Edits to a minibinder against Microbulbifer choline dehydrogenase

The target is choline dehydrogenase from Microbulbifer.

Target sequence: MPSGINDLPSIVRQFYLLISLSTFAGCVSNPELKCNPGEQLQIHDQLFFGTETFTGEVSDAEWRDFLANAVSPRFPNGFTVLSGRGQWRGSSGEIVRERSKVLLLVHRETAESDTAIGELVDIYKRRFQQESVLRVRNQVCVSFK

Starting binder: MRVEVIMKDADGKETISPFEVTVEKVGDNYAYRFRDLETGQQFYIELEITEEENEALLALYRN

Predicted complex (target, then binder):
């Protein structure tokens, strides 16, 4: 049985250490993943969507509509969806356990892609009365062989 | 495995935190744990995925 109650961050994350930049000492760090020749540096984004709502649960039909009408137009080259059971801490400190959907996106690091992800998060939160959508990100090297 | 987790505060301002990802098979599923490297706080999700899907996902983290 997973035990993560005391280890989950709150919705409001005060991560000022990463954005407390010193302009004098090179405290801005931007270590870049180095890719082999023939590979492209891209971003792997994972969006974790909770499915509990005020009135029940996001239905399969509602989820499919979100994918078809919000996700596909913004990421027409493709995406992956996974299902699972998530556990995280809500805004009032309570532990939430719920069926969850994970959207996997591999894309170039552009302002357009970042804006698109923000829009997906905002649409989902408003449509399904969610406090937050967890976004996990890492760099990847991709190739087309 | 390392990733960045992006959070929005009440004002809509984004912050970025480095997390460690670990994975464990639990029954037929794969449990992914994301641990904040600064605070030690964790997220947990048990993904309902096949072994093939898990290997594809791990490849994205291992890059």
């Amino acid at each position: 049985m997973p035990s993560g109650i005391n280890d989950l961050p709150s919705i409001v994350r005060q991560f000022y250490l990463l954005i407390s930049l010193s302009t004098f000492a090179g405290c801005v760090s931007n270590p870049e993943l180095k890719c082999n020749p023939g590979e492209q540096l891209q971003i792997h984004d994972q969006l974790f969507f909770g499915t509990e709502t005020f009135t029940g649960e996001v239905s399969d039909a509602e989820w499919r509509d979100f994918l078809a009408n919000a996700v596909s137009p913004r990421f027409p080259n493709g995406f992956t969806v996974l299902s699972g059971r998530g556990q995280w801490r809500g805004s009032s400190g309570e532990i939430v356990r719920e069926r969850s959907k994970v959207l996997l996106l591999v894309h170039r690091e552009t302002a357009e892609s970042d804006t698109a992800i923000g829009e997906l998060v905002d649409i989902y939160k408003r449509r399904f009365q969610q406090e937050s959508v967890l976004r996990v990100r890492n760099q990847v090297c991709v190739s087309f062989k | 495995m390392r990733v960045e987790v992006i959070m929005k505060d009440a004002d809509g301002k984004e912050t970025i935190s480095p997390f460690e990802v670990t994975v464990e098979k639990v029954g037929d599923n794969y449990a992914y744990r994301f641990r904040d490297l600064e605070t030690g706080q964790q997220f947990y999700i048990e993904l309902e995925i096949t072994e093939e899907e898990n290997e594809a996902l791990l490849a994205l983290y291992r890059n």

All structures and changes in binding described here are computed predictions, not laboratory measurements.

The first candidate has aspartate in place of Phe34, a residue on the binder's third strand that rests against the target's Phe48 and Val136. Versus the starting design, which serves as the template, it is predicted to bind worse and is dropped. It has no reliable modelled placement, but a short, charged side chain is presumably a poor partner for that hydrophobic patch.

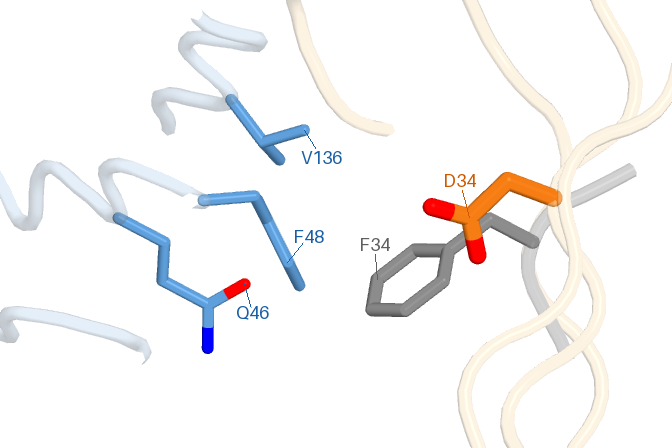
Aspartate (orange) in place of binder Phe34 (gray), with target Gln46, Phe48 and Val136 in blue. These views use one predicted model apiece and draw its polar contacts as dashes; only those that persist from model to model count as bonds in the text.

Next comes glutamine in place of Tyr61, which extends from the binder's helix to lie against target Gln46 and hydrogen-bond to it. Checked in silico, this looks like a large downgrade. The binder's position becomes uncertain. Glutamine can form hydrogen bonds too, but probably lacks the reach and rigid surface that tyrosine offers here.

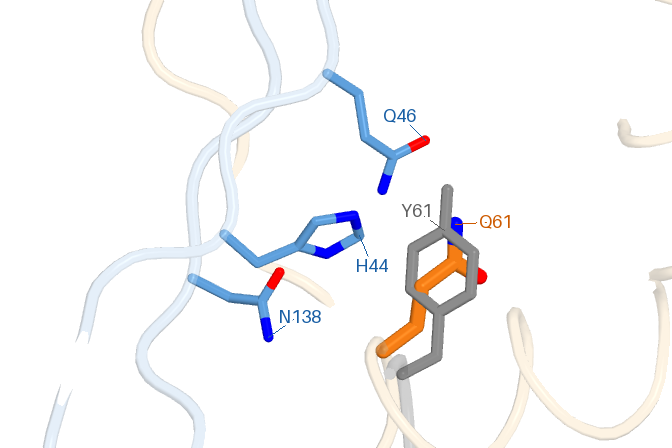
Glutamine in place of binder Tyr61, with target His44, Gln46 and Asn138.

On the binder's first strand, a candidate puts phenylalanine in place of Glu4, which holds target Arg137 by a backbone hydrogen bond and a salt bridge. Against the target, it is predicted to perform worse than the template. The backbone bond survives, while the binder shifts and the ring meets target Asn30. That contact apparently does not repay the loss of a negative charge beside the arginine.

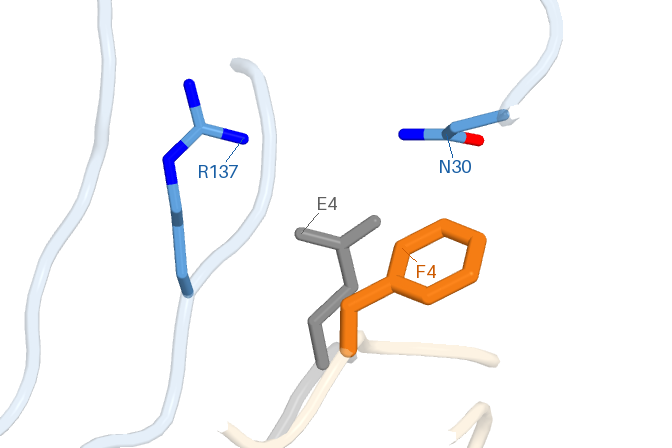
Phenylalanine in place of binder Glu4, with target Asn30 and Arg137.

At the binder's C-terminus, arginine goes in place of Asn63, which touches target Val140 and Cys141 and hydrogen-bonds to the latter's backbone. The prediction is that this probably impairs binding. In a shifted pose, the arginine trades those contacts for a salt bridge to target Glu39. An ion pair on a long, flexible side chain may be worth less than the close fit it replaces.

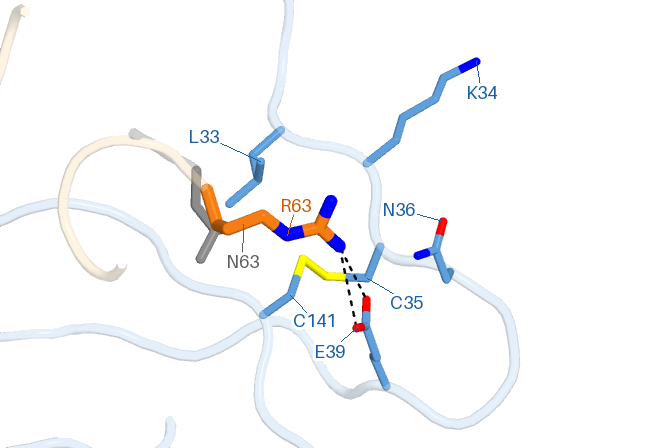
Arginine in place of binder Asn63, the old binder overlaid on the new pose, with target Leu33, Glu39 and Cys141.

Another candidate has glutamine in place of the same Asn63, again beside target Val140 and Cys141. The edit is predicted to enhance affinity, and this design becomes the template. The binder shifts, its Gln63 settles against target Leu33, and its Glu14 no longer sits near the like charge of target Asp114. The extra methylene may give a neutral amide better reach, and the eased repulsion could also help.

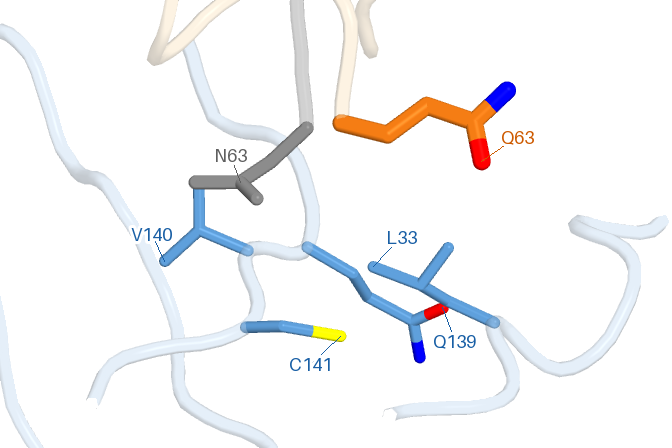
Glutamine in place of binder Asn63, with target Leu33, Gln139, Val140 and Cys141.

Back on the helix, phenylalanine in place of binder Tyr61 removes the hydroxyl from the ring that contacts and hydrogen-bonds to target Gln46. If the binder takes on this edit, its engagement with the target is expected to be severely impaired. No dependable pose emerges. Since neither a bare ring nor glutamine will substitute, the site seems to need a hydroxyl held where tyrosine holds it.

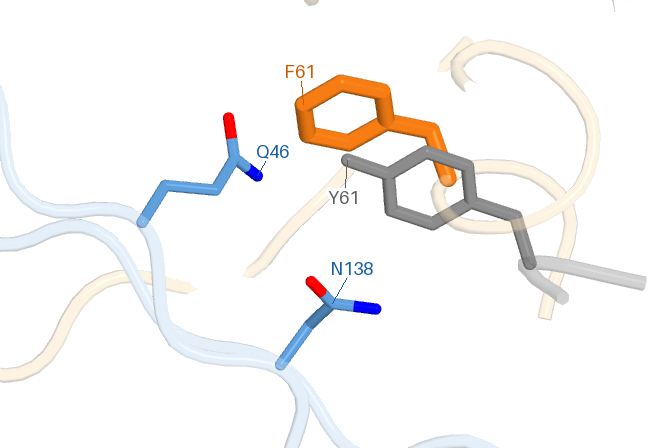
Phenylalanine in place of binder Tyr61, with target Gln46 and Asn138.

On the binder's fourth strand, glutamine goes in place of Tyr44, which leans on target Gln87 and pairs with it backbone to backbone. Versus the template, this candidate is predicted to bind far better, and the edit is carried forward. The backbone bond stays, the side-chain packing goes, and a shift brings binder Phe43 onto target Val136. Perhaps the slimmer side chain lets the strand seat its hydrophobic residues more snugly.

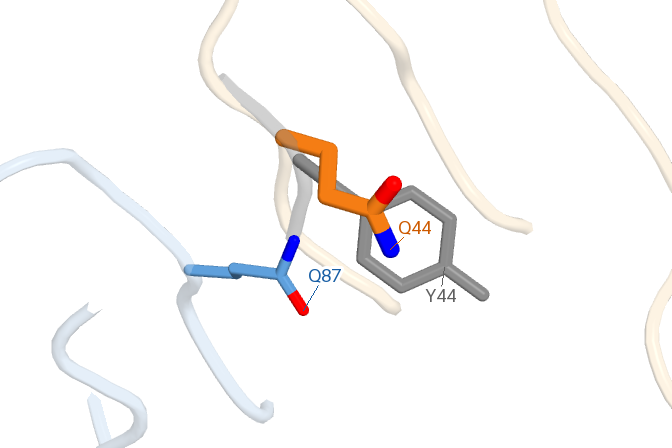
Glutamine in place of binder Tyr44, with target Gln87.

The next edit is glutamine in place of Glu14, on the binder's second strand, which has no persistent target contact in the template. In silico it looks like a wash and is not kept. Glutamine finds no partner either, and with target Asp114 no longer close, there is probably no repulsion left to remove.

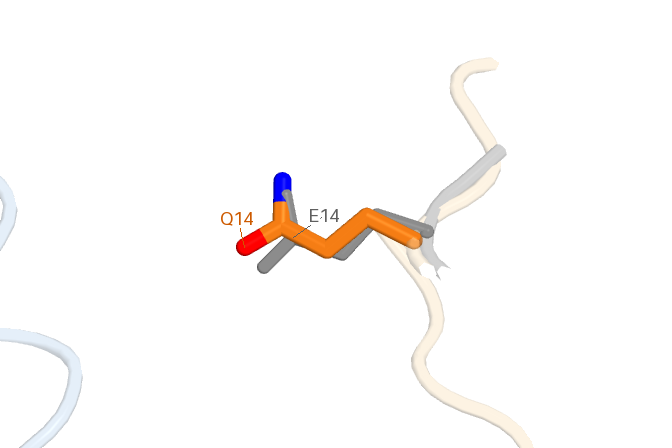
Glutamine in place of binder Glu14, with no target residue near enough to draw.

Along the same strand, threonine goes in place of Ile16, which only grazes target Arg137. This variant is predicted to perform worse than the template. Threonine makes no lasting contact, although binder Lys8 gains a salt bridge to target Asp122. The contacts do not readily explain the decline.

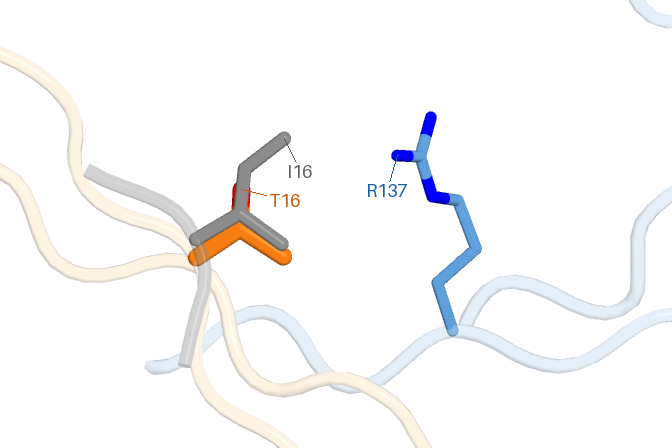
Threonine in place of binder Ile16, with target Arg137.

Serine in place of Ala59 alters a position on the binder's helix that has no regular contact with the target. By prediction, it probably makes no difference to binding, and alanine stays. Serine is equally unengaged, so its hydroxyl seems to have nothing to add.

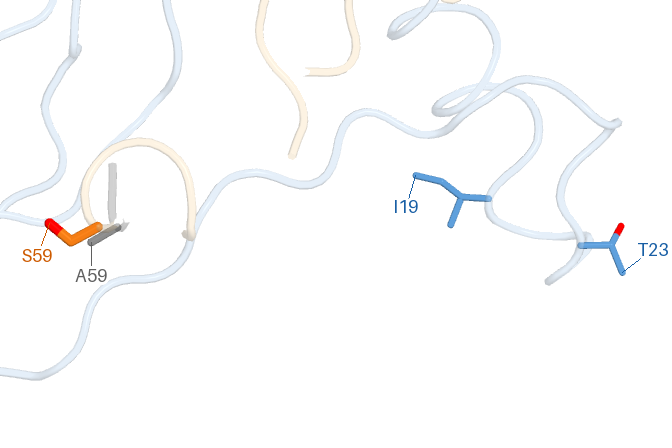
Serine in place of binder Ala59, with target Ile19 and Thr23.

One candidate combines isoleucine in place of Val3, alanine in place of Phe43 and lysine in place of Arg62. Binder Val3 sits against target Val136 and Asn138, binder Phe43 nestles among target Trp88, Leu134 and Val136, and binder Arg62 has no steady partner. The set is predicted to reduce affinity sharply.

Ile3 and Ala43 only brush the target, and Lys62 stays free. The first strand slips in register: binder Ile6 moves its backbone bond from target Arg135 to Arg137, which binder Glu4 releases. Binder Lys8 gains a salt bridge to target Asp114, while binder Glu14 nears the like charge of target Glu109. Losing the aromatic ring is a plausible cause, but the edits cannot be separated.

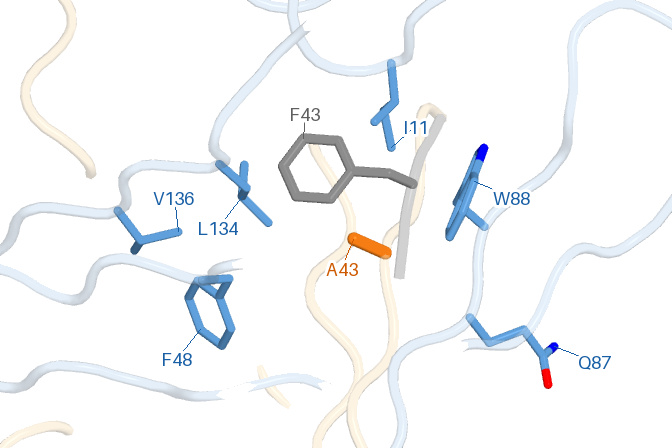
Alanine in place of binder Phe43, with target Phe48, Gln87, Trp88, Leu134 and Val136.

A single edit follows, phenylalanine in place of binder Val3, the residue lying against target Val136 and Asn138. With it, engagement is expected to be greatly impaired. The ring reaches the same residues, but the binder shifts and its Gln63 leaves target Leu33. The likely reading is that there is too little room for so large a side chain.

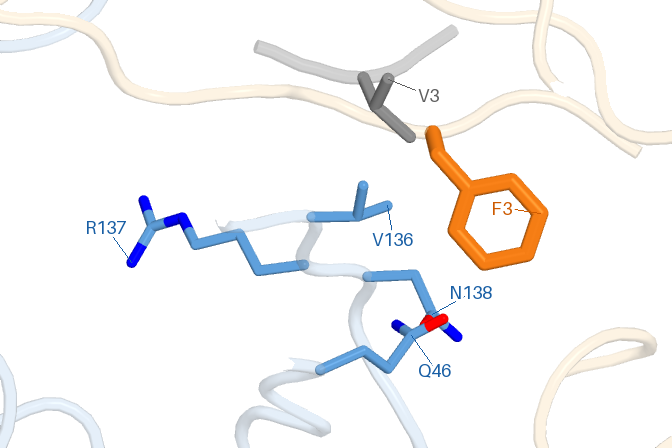
Phenylalanine in place of binder Val3, with target Gln46, Val136, Arg137 and Asn138.

The next candidate carries valine in place of Ile6, proline in place of Lys8 and tyrosine in place of Phe34. Binder Ile6 pairs with the backbone of target Arg135 and lies against Arg135 and Arg137. Binder Lys8 has no stable contact in the template, and binder Phe34 touches target Phe48. Versus the template, the combination is predicted to bind better, and all three edits are carried forward.

Val6 and Tyr34 keep their predecessors' contacts, Pro8 remains unengaged, and binder Phe43 now also reaches target Phe48. A tighter aromatic cluster could account for the gain, though no single edit can be credited.

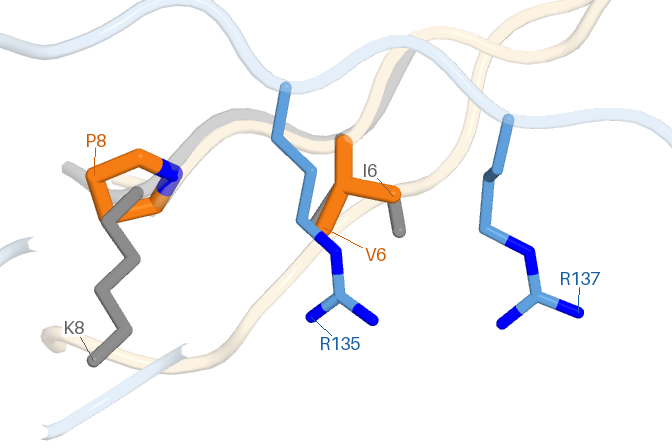
Valine in place of binder Ile6 and proline in place of Lys8, with target Arg135 and Arg137.

Isoleucine in place of binder Val6 then restores the original residue against target Arg135 and Arg137. Checked in silico, it looks like an even trade, so valine stays. The backbone bond and packing are unchanged. Either branched side chain seems to serve, which suggests that the preceding gain comes from binder Pro8, Tyr34 or both.

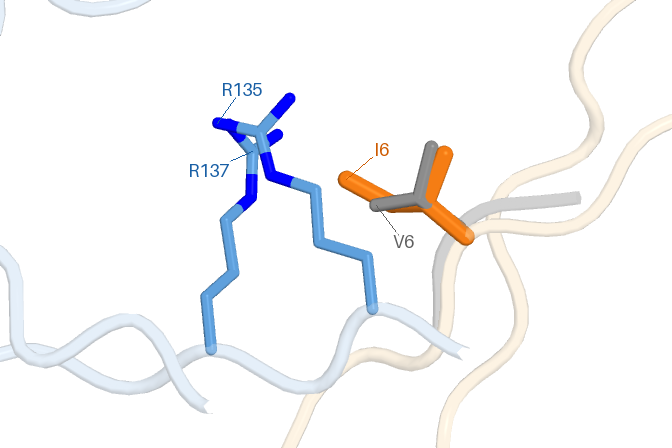
Isoleucine in place of binder Val6, the old binder overlaid on the new pose, with target Arg135 and Arg137.

On the binder's fourth strand, arginine goes in place of Gln41, which just skims target Arg89. The variant is predicted to perform on par with the template and is set aside. The new arginine holds no steady contact, so the original light touch probably contributes little.

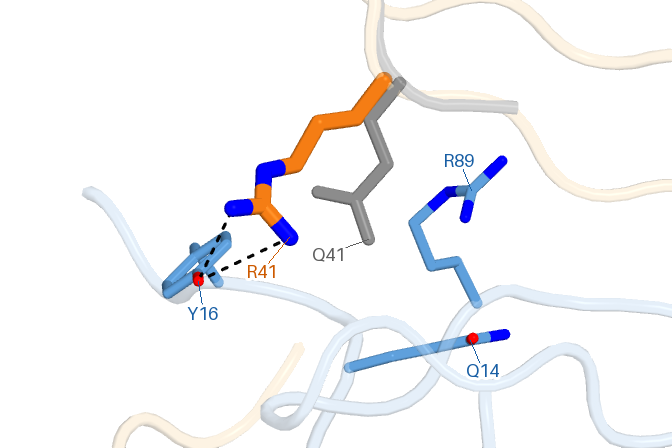
Arginine in place of binder Gln41, with target Gln14, Tyr16 and Arg89.

Alanine in place of Ser17 changes a residue on the binder's second strand with no consistent target contact. It is predicted to make no real difference to binding, and serine is retained. Alanine also stays clear, so the hydroxyl appears dispensable.

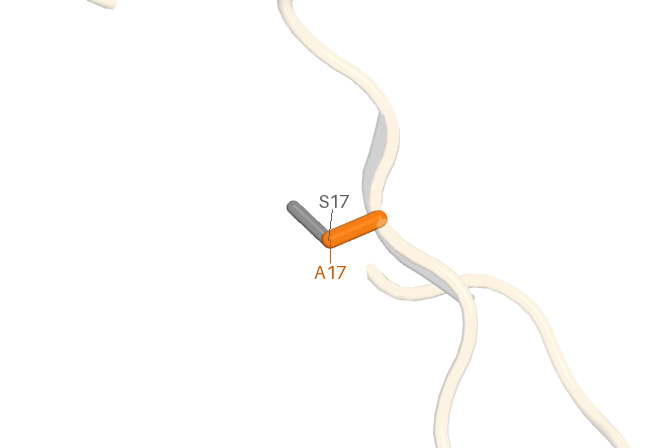
Alanine in place of binder Ser17, with no target residue within drawing range.

Lysine in place of binder Arg2 swaps one positive residue for another at a glancing contact with target Asn138. The edit is computed to be affinity-neutral and is not adopted. Lysine makes the same faint contact, as might be expected at the rim of an interface.

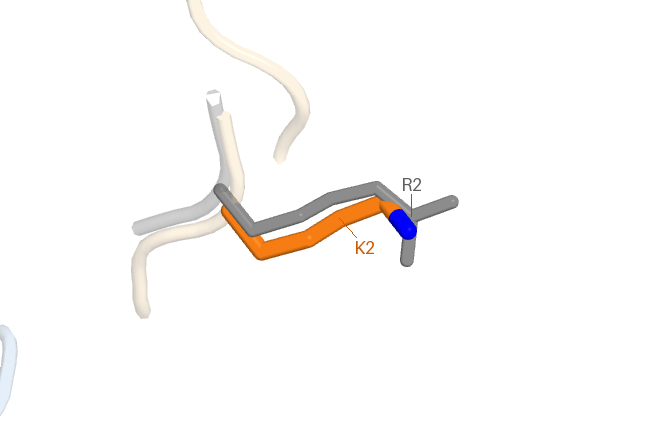
Lysine in place of binder Arg2, with no target residue close enough to show.

Another candidate has isoleucine in place of Val6, valine in place of Thr15 and alanine in place of Val23. Of these binder residues, only Val6 steadily engages the target, at Arg135 and Arg137. If the binder takes on all three edits, its engagement is expected to be preserved, and the template stands. Ile6 reproduces valine's contacts and the second-strand positions remain uninvolved, which probably explains the tie.

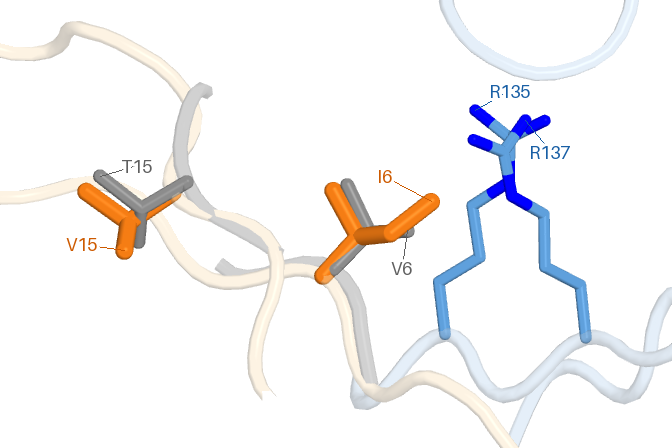
Isoleucine in place of binder Val6 and valine in place of Thr15, with target Arg135 and Arg137.

The best design overall carries Val6, Pro8, Tyr34, Gln44 and Gln63. Its interface is modelled with confidence, and it is predicted to bind far better than the starting binder.

Final binder: MRVEVVMPDADGKETISPFEVTVEKVGDNYAYRYRDLETGQQFQIELEITEEENEALLALYRQ

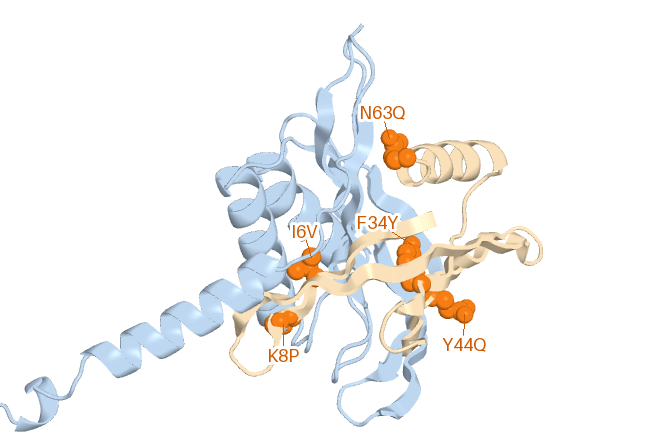
The final complex, with the target pale blue, the binder pale orange and the side chains that differ from the start as orange spheres.

The predictions favor a binder that pairs backbone to backbone with the target's strands. Binder positions 4 and 6 bond to target Arg137 and Arg135, and binder positions 44, 46 and 48 to target Gln87, Arg85 and Ser83. Between these strands, the target's Phe48, Trp88, Leu134 and Val136 suit aromatic side chains at binder positions 34 and 43. Binder Ile45, Leu47, Ile49 and Leu60 add hydrophobic contacts with target Phe48, Leu82 and Val140, though no candidate varies them.

Around this core, the predictions favor a compact valine at binder position 3, glutamate over phenylalanine at 4, valine or isoleucine at 6, glutamine over tyrosine at 44, and glutamine at 63, which in the final model touches target Leu33 and Val140 and bonds to the backbone of Cys141. They strongly favor tyrosine at binder position 61, facing target Gln46. They argue against bulk at binder position 3, threonine at 16, aspartate at 34, arginine at 63 and, less certainly, removing the ring at 43. The edits tried at binder positions 2, 14, 15, 17, 23, 41 and 59 leave predicted binding about the same.